# Mutating a minibinder against an Enterococcus Uup domain protein

The target was an ABC transporter Uup C-terminal domain-containing protein from an unclassified Enterococcus, possibly just one domain of it.

Target sequence: MTNHTDDLDNIVANIQQLGQLRDRLQRLEETDYMIAYHKGYSNSGATLDEVQAEMAALAEEIAVLESQIEDTAW

The site was largely helical, combining hydrophobic and polar residues from an N-terminal stretch with residues near the C-terminus. The 74-residue minibinder faced it with two helices.

Starting binder sequence: SEERRRLRQELKLLEAEAADLAKYYRIIFEKLAATPPGRNEKLIEFYRRLLEKISERAAEVAAEIEEIIKKLNQ

Computed backbone of the complex, before any changes:
Amino acid sequence: MTNHTDDLDNIVANIQQLGQLRDRLQRLEETDYMIAYHKGYSNSGATLDEVQAEMAALAEEIAVLESQIEDTAW
Amino acid sequence: SEERRRLRQELKLLEAEAADLAKYYRIIFEKLAATPPGRNEKLIEFYRRLLEKISERAAEVAAEIEEIIKKLNQ
């Protein structure tokens, strides 16, 4: 156990951030990936490889944040 | 419309947060239920306070969701 007040606020804030990252990942999957797959580039000008790299980075960031939440909550 | 699209995007974000809040509520609830009383009172109190914090945020998120749904139904 560490500082209770800071830990509680941090856990809830991290859960909110987790939702933001999942939403961004979902939008990349549903929109940017499909556009880049069909046209060769997304609306932002990213190639399919660049979109896939961003999706992988978000998935990793999500996994790290989940681990942080669980480590603090335990 | 532009506003309706923005509201639907915000709704998806809030629903993602609500799902994560429910997931972690369930995990912590199970941890609390599995924690023997008598020798773990600081840990039990931490779990209780964490459940309370998650529930408070969940109520805020639910209220925001309801407000968006009302606007979408106008």

All structures and outcomes here were computed, and no effect on binding has been checked by experiment.

## Round 1: valine in place of Leu13

The first mutation was valine in place of Leu13, and predicted binding improved. On the binder's first helix, both side chains rested against the target's Gln20 and Asp23. A smaller hydrophobic group may have suited these polar neighbors, though the unchanged contacts left the reason open. Valine was carried forward.

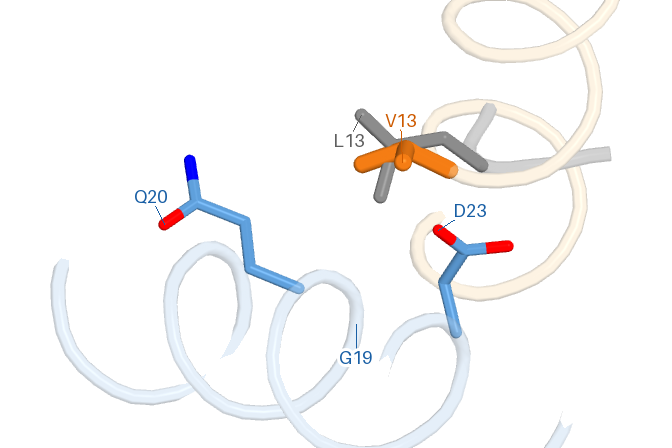
Valine (orange) in place of Leu13 (gray), with target Gly19, Gln20 and Asp23 (blue). In every panel, a dashed line is a polar contact in that particular model; the text follows the consensus of the predictions, so the two can differ.

## Round 2: arginine in place of Gln9

Against the running best, arginine in place of Gln9 was predicted to leave binding about the same. The first-helix glutamine had leaned on the target's Arg27, whereas arginine only grazed its Asp23, forming no salt bridge despite the opposite charges. Gln9 stayed.

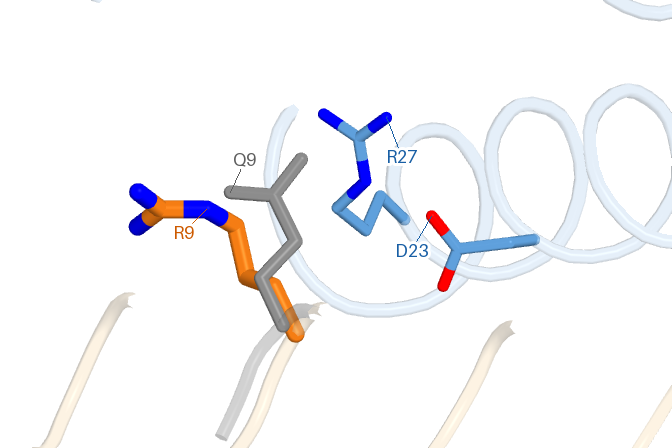
Arginine in place of Gln9, with target Asp23 and Arg27.

## Round 3: methionine in place of Phe46, asparagine in place of Arg49

The variant with methionine in place of Phe46 and asparagine in place of Arg49 lost heavily on predicted affinity. On the binder's second helix, Phe46 had covered target His4, Asp7, Leu8 and Ala73, and Arg49 had also met Leu8. The variant could not be placed reliably, perhaps because both mutations reduced the surface available to Leu8. Neither was kept.

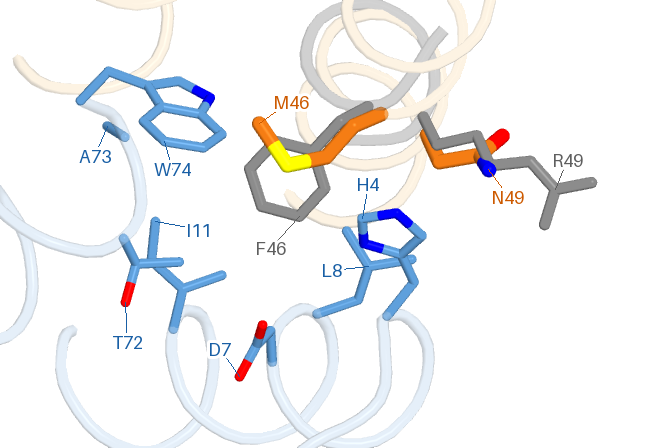
Methionine and asparagine in place of Phe46 and Arg49, with target His4, Leu8 and Ala73.

## Round 4: proline in place of Glu17

In this binder, proline in place of Glu17 sharply reduced predicted binding. Glu17 had lain against the target's Gln16, but the variant had no dependable binding mode and was dropped. Proline lacks the backbone hydrogen-bond donor a helix needs, so it probably disrupted the first helix.

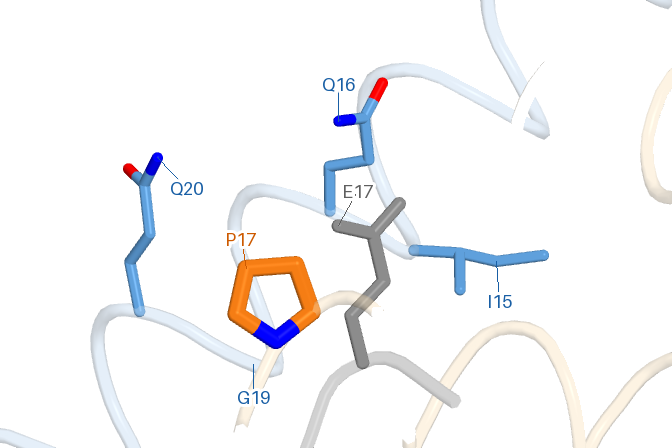
Proline in place of Glu17, with target Gln16 and Gln20.

## Round 5: valine in place of Tyr24

Valine in place of Tyr24 yielded a much looser binder in the prediction. The first-helix tyrosine had packed against target Ile15 and Ile69, a span probably too wide for valine. The binder shifted, bringing valine to target Leu8 and losing first-helix contacts with target Gln16, Leu18 and Gln20. Tyr24 stayed.

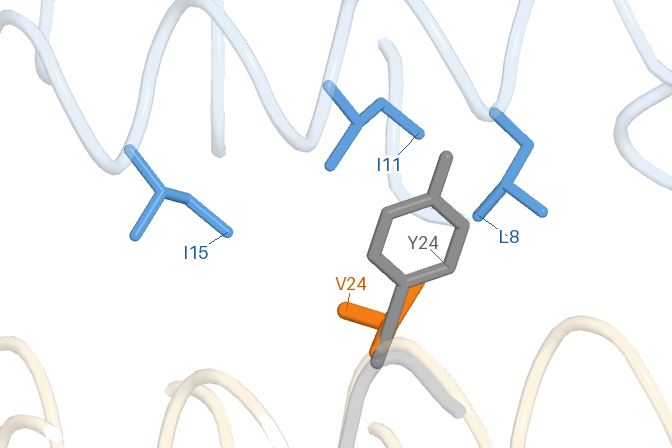
Valine in place of Tyr24, the old binder overlaid on the new pose, with target Leu8, Ile11 and Ile15.

## Round 6: methionine in place of Lys31, asparagine in place of Phe46

Next came methionine in place of Lys31 and asparagine in place of Phe46: predicted binding worsened. Met31 preserved lysine's contact with target Trp74. Asn46 hydrogen-bonded to target His4 but gave up the ring's packing against Asp7, Leu8 and Ala73. That loss seemed the likelier cause, although neither mutation was tested alone. Both were discarded.

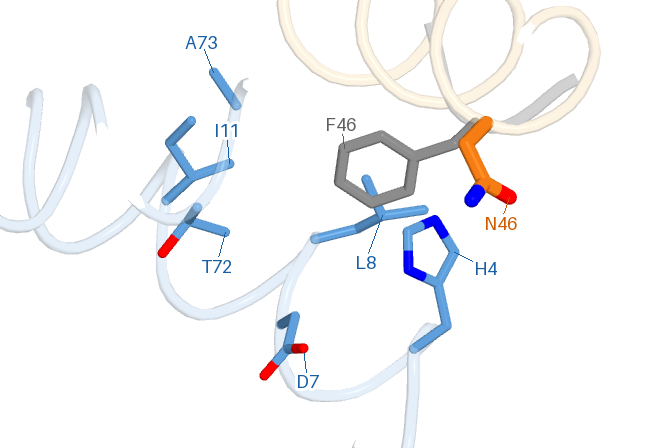
Asparagine in place of Phe46, with target His4, Leu8 and Ala73.

## Round 7: serine in place of Lys12

Serine in place of Lys12 was predicted to make a better binder than the running best. Lysine, on the first helix, had only brushed the target's Asp23, while serine hydrogen-bonded to it. A short, well-placed hydroxyl apparently served this carboxylate better than a flexible positive charge. Serine was adopted.

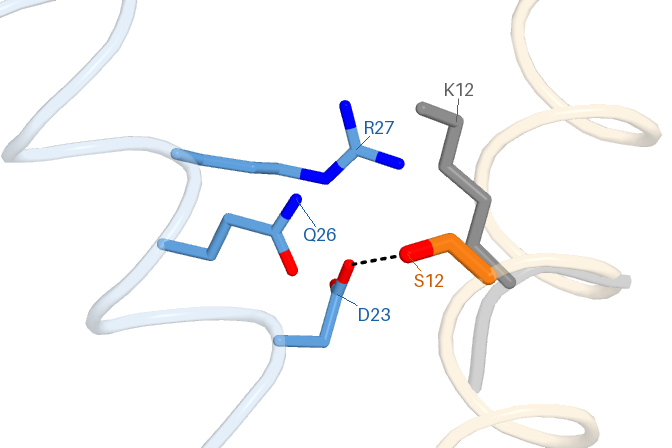
Serine in place of Lys12, with target Asp23, Gln26 and Arg27.

## Round 8: tyrosine in place of Val13, histidine in place of Phe46

With tyrosine in place of Val13 and histidine in place of Phe46, the variant lost badly on computed affinity. Tyr13 kept valine's contact with target Asp23 but not Gln20. His46 traded packing against target His4, Leu8 and Ala73 for a hydrogen bond to the Thr72 backbone. Bulk at 13, polarity at 46 or both could have been responsible, and neither was kept.

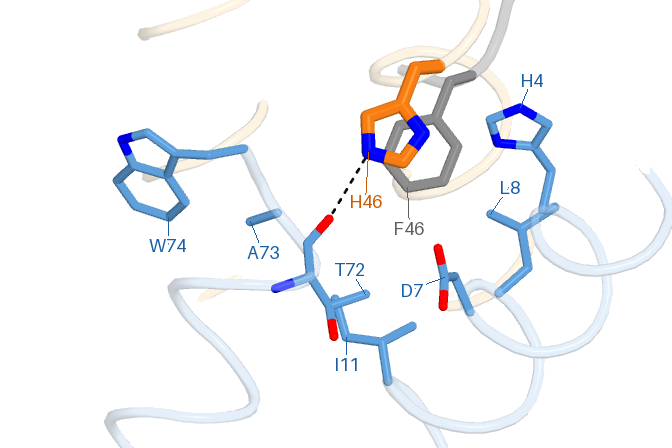
Histidine in place of Phe46, with target Leu8, Thr72 and Ala73.

## Round 9: phenylalanine in place of Tyr24

Phenylalanine in place of Tyr24 reduced modelled binding. The ring still met target Ile15, Leu18 and Ile69 but no longer Trp74, and a salt bridge gained between binder Lys23 and target Glu66 did not compensate. The hydroxyl therefore seemed to contribute something beyond the ring, and Tyr24 stayed.

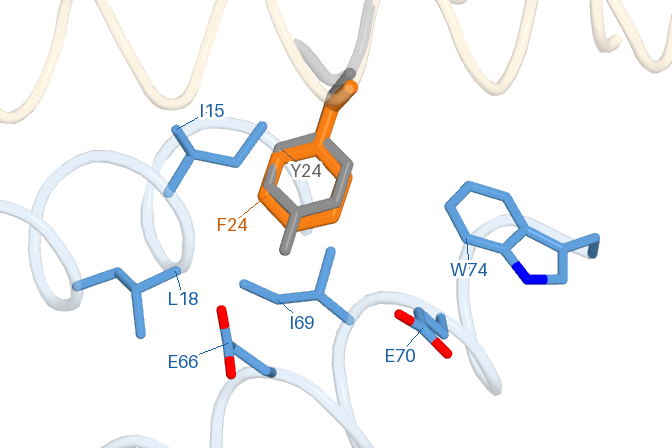
Phenylalanine in place of Tyr24, with target Ile15, Leu18, Ile69 and Trp74.

## Round 10: leucine in place of Asp20, phenylalanine in place of Ile28

Leucine in place of Asp20 and phenylalanine in place of Ile28, both on the first helix, yielded a binder predicted to be tighter. Leu20 gave up a salt bridge with target Arg22 but still packed against it and Leu18. Position 28 moved from target Trp74 to Ile69 and Ala73. The binder's Tyr24, Ile27 and Lys31 also left Trp74, while its Ile54 reached target Ile15. Better hydrophobic packing plausibly outweighed the lost charge pair. Both mutations went forward, their separate shares unknown.

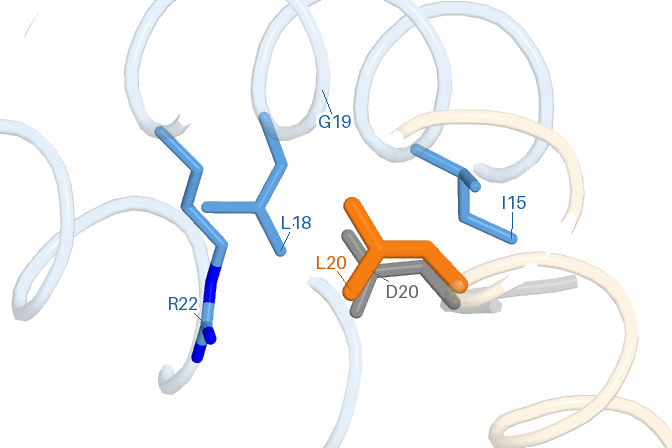
Leucine in place of Asp20, with target Leu18, Gly19 and Arg22.

## Round 11: arginine in place of Lys31, lysine in place of Arg57

This round paired arginine in place of Lys31 with lysine in place of Arg57, and computed binding improved. Lys31 had lacked a steady partner, whereas arginine, with its several donors, hydrogen-bonded to the target backbone at Glu70 and Thr72. On the second helix, Lys57 kept the contact with target Val12 and added Gln16. Binder Glu17 gained hydrogen bonds to target Gln16 and Gln20, though Phe28 left target Ala73. The added hydrogen bonds may explain the joint gain, and both mutations were kept.

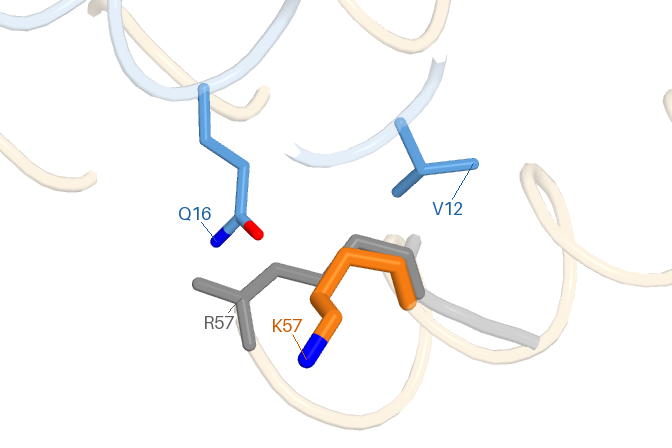
Lysine in place of Arg57, with target Val12 and Gln16.

## Round 12: valine in place of Gln9, tyrosine in place of Arg49

Valine in place of Gln9 and tyrosine in place of Arg49 were predicted to leave binding essentially unchanged. Position 9 still skimmed target Arg27, and position 49 still lay against target Leu8, suggesting that a ring could substitute for arginine's long stem. Binder Phe46 gained target His4, while Val13 lost target Asp23. The running best stood.

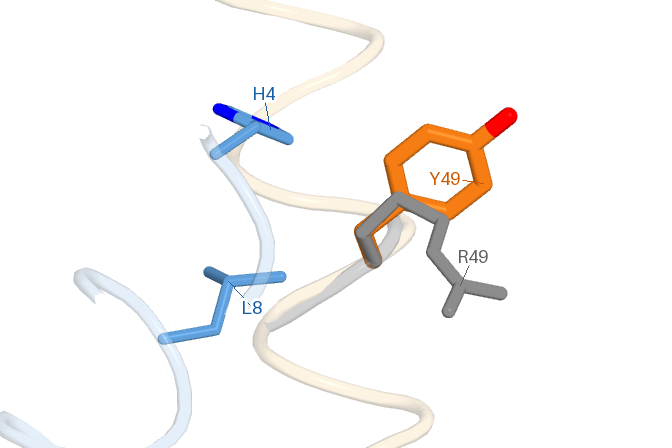
Tyrosine in place of Arg49, with target His4 and Leu8.

## Round 13: phenylalanine in place of Tyr24, lysine in place of Ile54

The variant with phenylalanine in place of Tyr24 and lysine in place of Ile54 lost by a wide margin on predicted affinity. Both original residues had touched target Ile15, and Tyr24 by now hydrogen-bonded to target Glu70. The binder docked differently, with Phe24 on target Leu8, Ile11 and Ala73, and Lys54 bonded to the Ala73 backbone. A charge beside Ile15 may have compounded the hydroxyl's loss. Both were rejected.

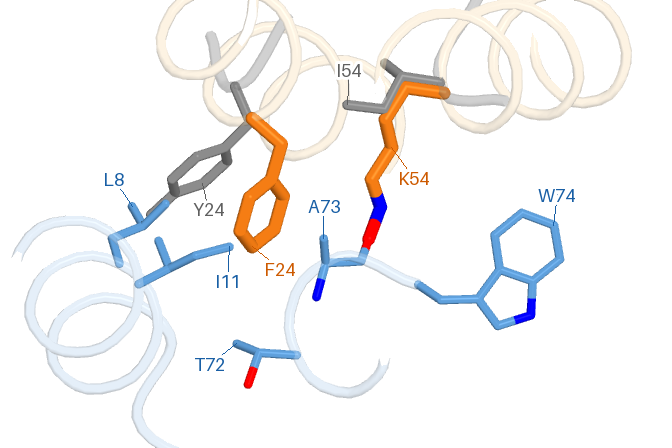
Phenylalanine and lysine in place of Tyr24 and Ile54, the old binder overlaid on the new pose, with target Leu8, Ile11 and Ala73.

## Round 14: phenylalanine in place of Tyr47, arginine in place of Ile54

Phenylalanine in place of Tyr47 and arginine in place of Ile54 greatly reduced expected binding. Tyr47 had scarcely reached the target's C-terminal loop, but in a new orientation Phe47 met target Ile15, which Arg54 abandoned for Ala73 and Trp74. This again suggested, without isolating it, that positive charge at 54 suited Ile15 poorly. Neither was kept.

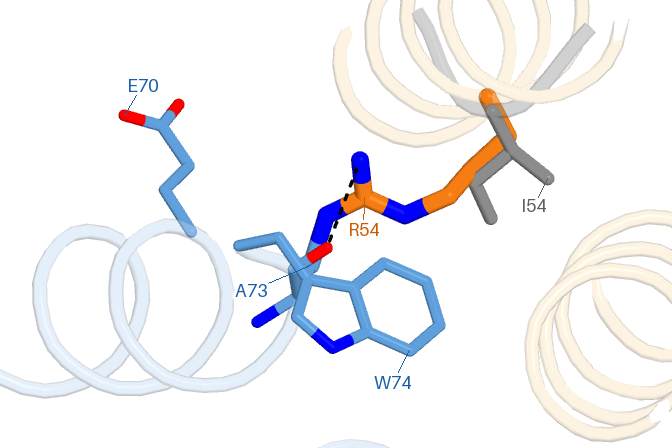
Arginine in place of Ile54, the old binder overlaid on the new pose, with target Ala73 and Trp74.

## Round 15: leucine in place of Tyr24

Leucine in place of Tyr24 yielded a far looser binder as modelled. Tyrosine had packed against target Ile15, Leu18 and Ile69 while hydrogen-bonding to Glu70; with leucine, no trustworthy complex emerged. Hydrophobicity alone apparently could not replace the reach and hydroxyl of Tyr24, which stayed.

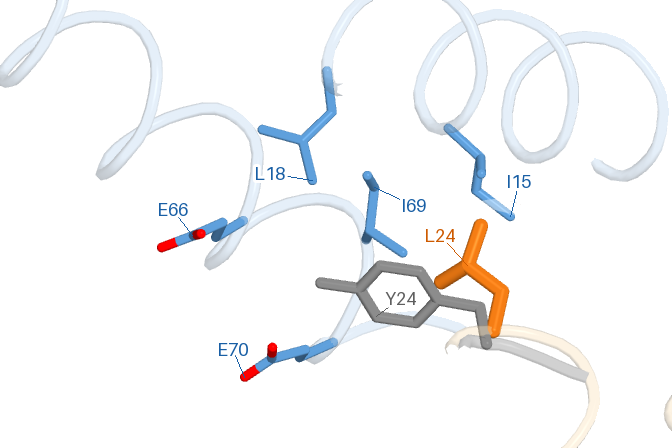
Leucine in place of Tyr24, overlaid on the earlier pose, with target Ile15, Leu18, Ile69 and Glu70.

## Round 16: proline in place of Ala16, tyrosine in place of Arg31

Here the mutations were proline in place of Ala16 and tyrosine in place of Arg31: predicted binding worsened greatly. Ala16 had nestled against target Gly19, and Arg31 had bonded to the target backbone. The variant's placement was uncertain, and it was dropped. Proline may have bent the first helix, and tyrosine probably could not reproduce arginine's hydrogen bonds.

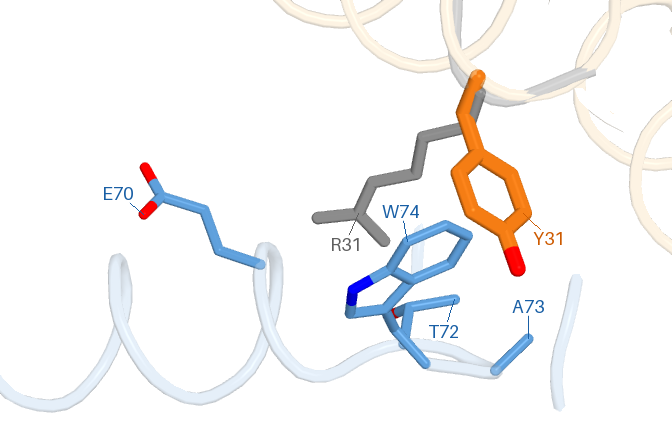
Tyrosine in place of Arg31, overlaid on the earlier pose, with target Glu70 and Thr72.

## Round 17: leucine in place of Tyr24, lysine in place of Thr35

Leucine in place of Tyr24 and lysine in place of Thr35 were predicted to make a much poorer binder. Thr35, in a binder loop, had made no lasting target contact, and again no reliable arrangement appeared. Losing tyrosine's packing and hydrogen bond was probably enough, as in round 15. Both were discarded.

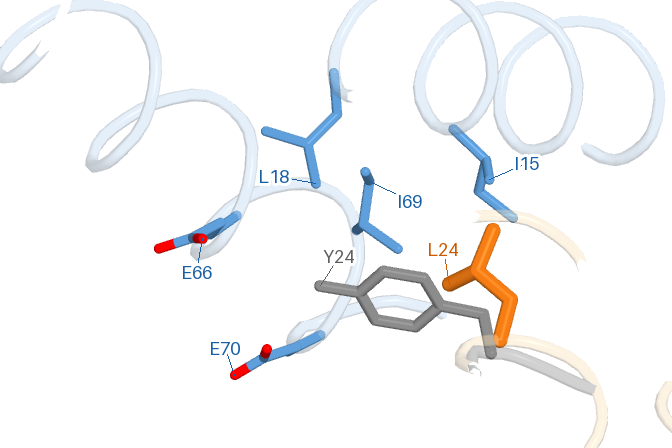
Leucine in place of Tyr24, this variant overlaid on the earlier pose, with target Ile15, Ile69 and Glu70.

## Round 18: threonine in place of Arg31, methionine in place of Leu50

The variant with threonine in place of Arg31 and methionine in place of Leu50 fell far behind on computed affinity. In a different binding mode, position 31 went from the target's Glu70 and Thr72 backbone to Ile15, and position 50 from target Leu8 and Ile11 to Glu70. Threonine was probably too short for arginine's bonds, and methionine may have fitted less snugly. Neither went forward.

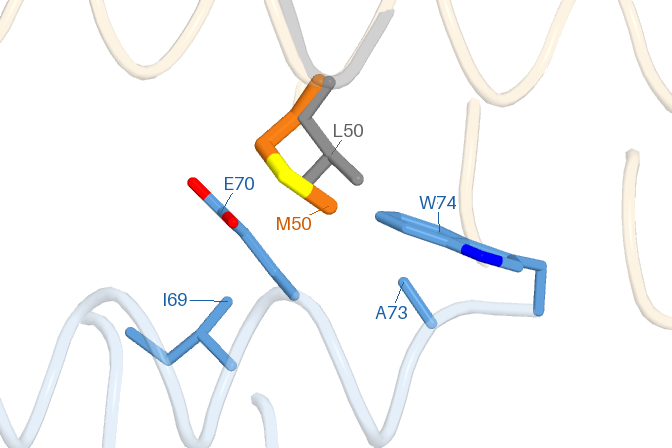
Methionine in place of Leu50, the old binder overlaid on the new pose, with target Ile69 and Glu70.

## Round 19: methionine in place of Phe46, tyrosine in place of Lys57

Methionine in place of Phe46 and tyrosine in place of Lys57 reduced predicted binding. Position 46 exchanged target Leu8, Ile11, Thr72 and Ala73 for His4 and Trp74. Tyr57 kept lysine's packing and hydrogen-bonded to target Gln16, but binder Glu17 lost its bonds to target Gln16 and Gln20. Either loss could have mattered, and the pair was dropped.

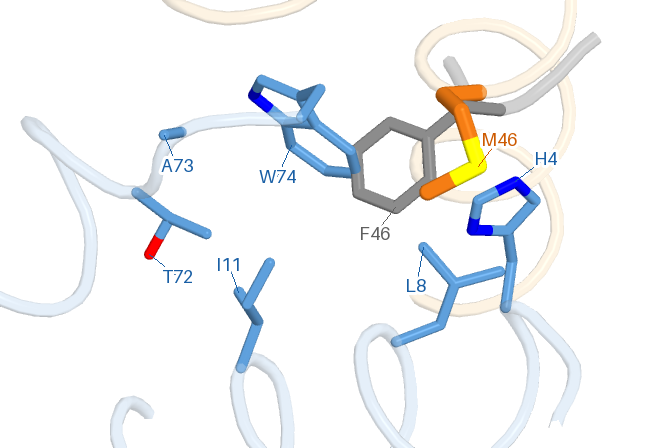
Methionine in place of Phe46, with target His4, Leu8, Ile11 and Trp74.

## The final design

The best design came from round 11 and was predicted to bind far better than the start, with a confidently modelled interface. It carried Ser12, Val13, Leu20, Phe28, Arg31 and Lys57.

Final binder sequence: SEERRRLRQELSVLEAEAALLAKYYRIFFERLAATPPGRNEKLIEFYRRLLEKISEKAAEVAAEIEEIIKKLNQ

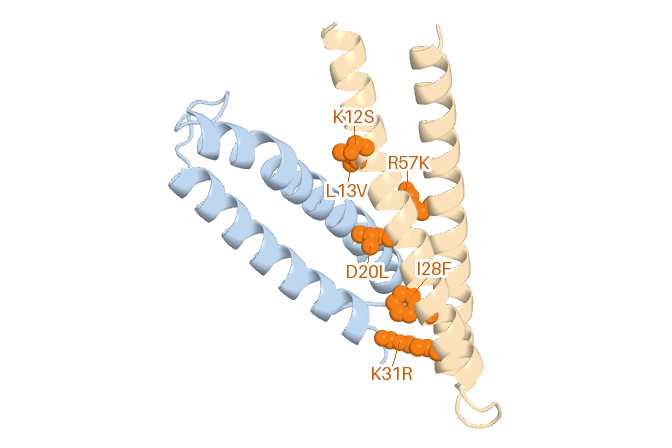
The final complex, with the target pale blue, the binder pale orange and the mutated side chains as orange spheres.

## What this target wants from a binder

The predictions favored a hydrophobic center built around binder Tyr24, with its ring against target Ile15, Leu18 and Ile69 and a hydrogen bond to Glu70. Even phenylalanine fell short there. On the second helix, they favored aromatic Phe46 and aliphatic Leu50 over target Leu8 and Ile11, and nonpolar Ile54 against target Ile15, although these positions were only mutated in pairs. Hydrophobic Leu20 and Phe28 helped jointly.

Around that center, the models preferred compact binder residues near target Asp23: a hydrogen-bonding serine at 12 and a valine at 13. They also preferred the pairing of Arg31, bonded to the target backbone, with Lys57, alongside Glu17's bonds to target Gln16 and Gln20. Binder positions 9 and 49 appeared more tolerant.

The predictions argued against proline in the first helix, smaller side chains at 24, positive charge at 54, and giving up Phe46 or Arg31.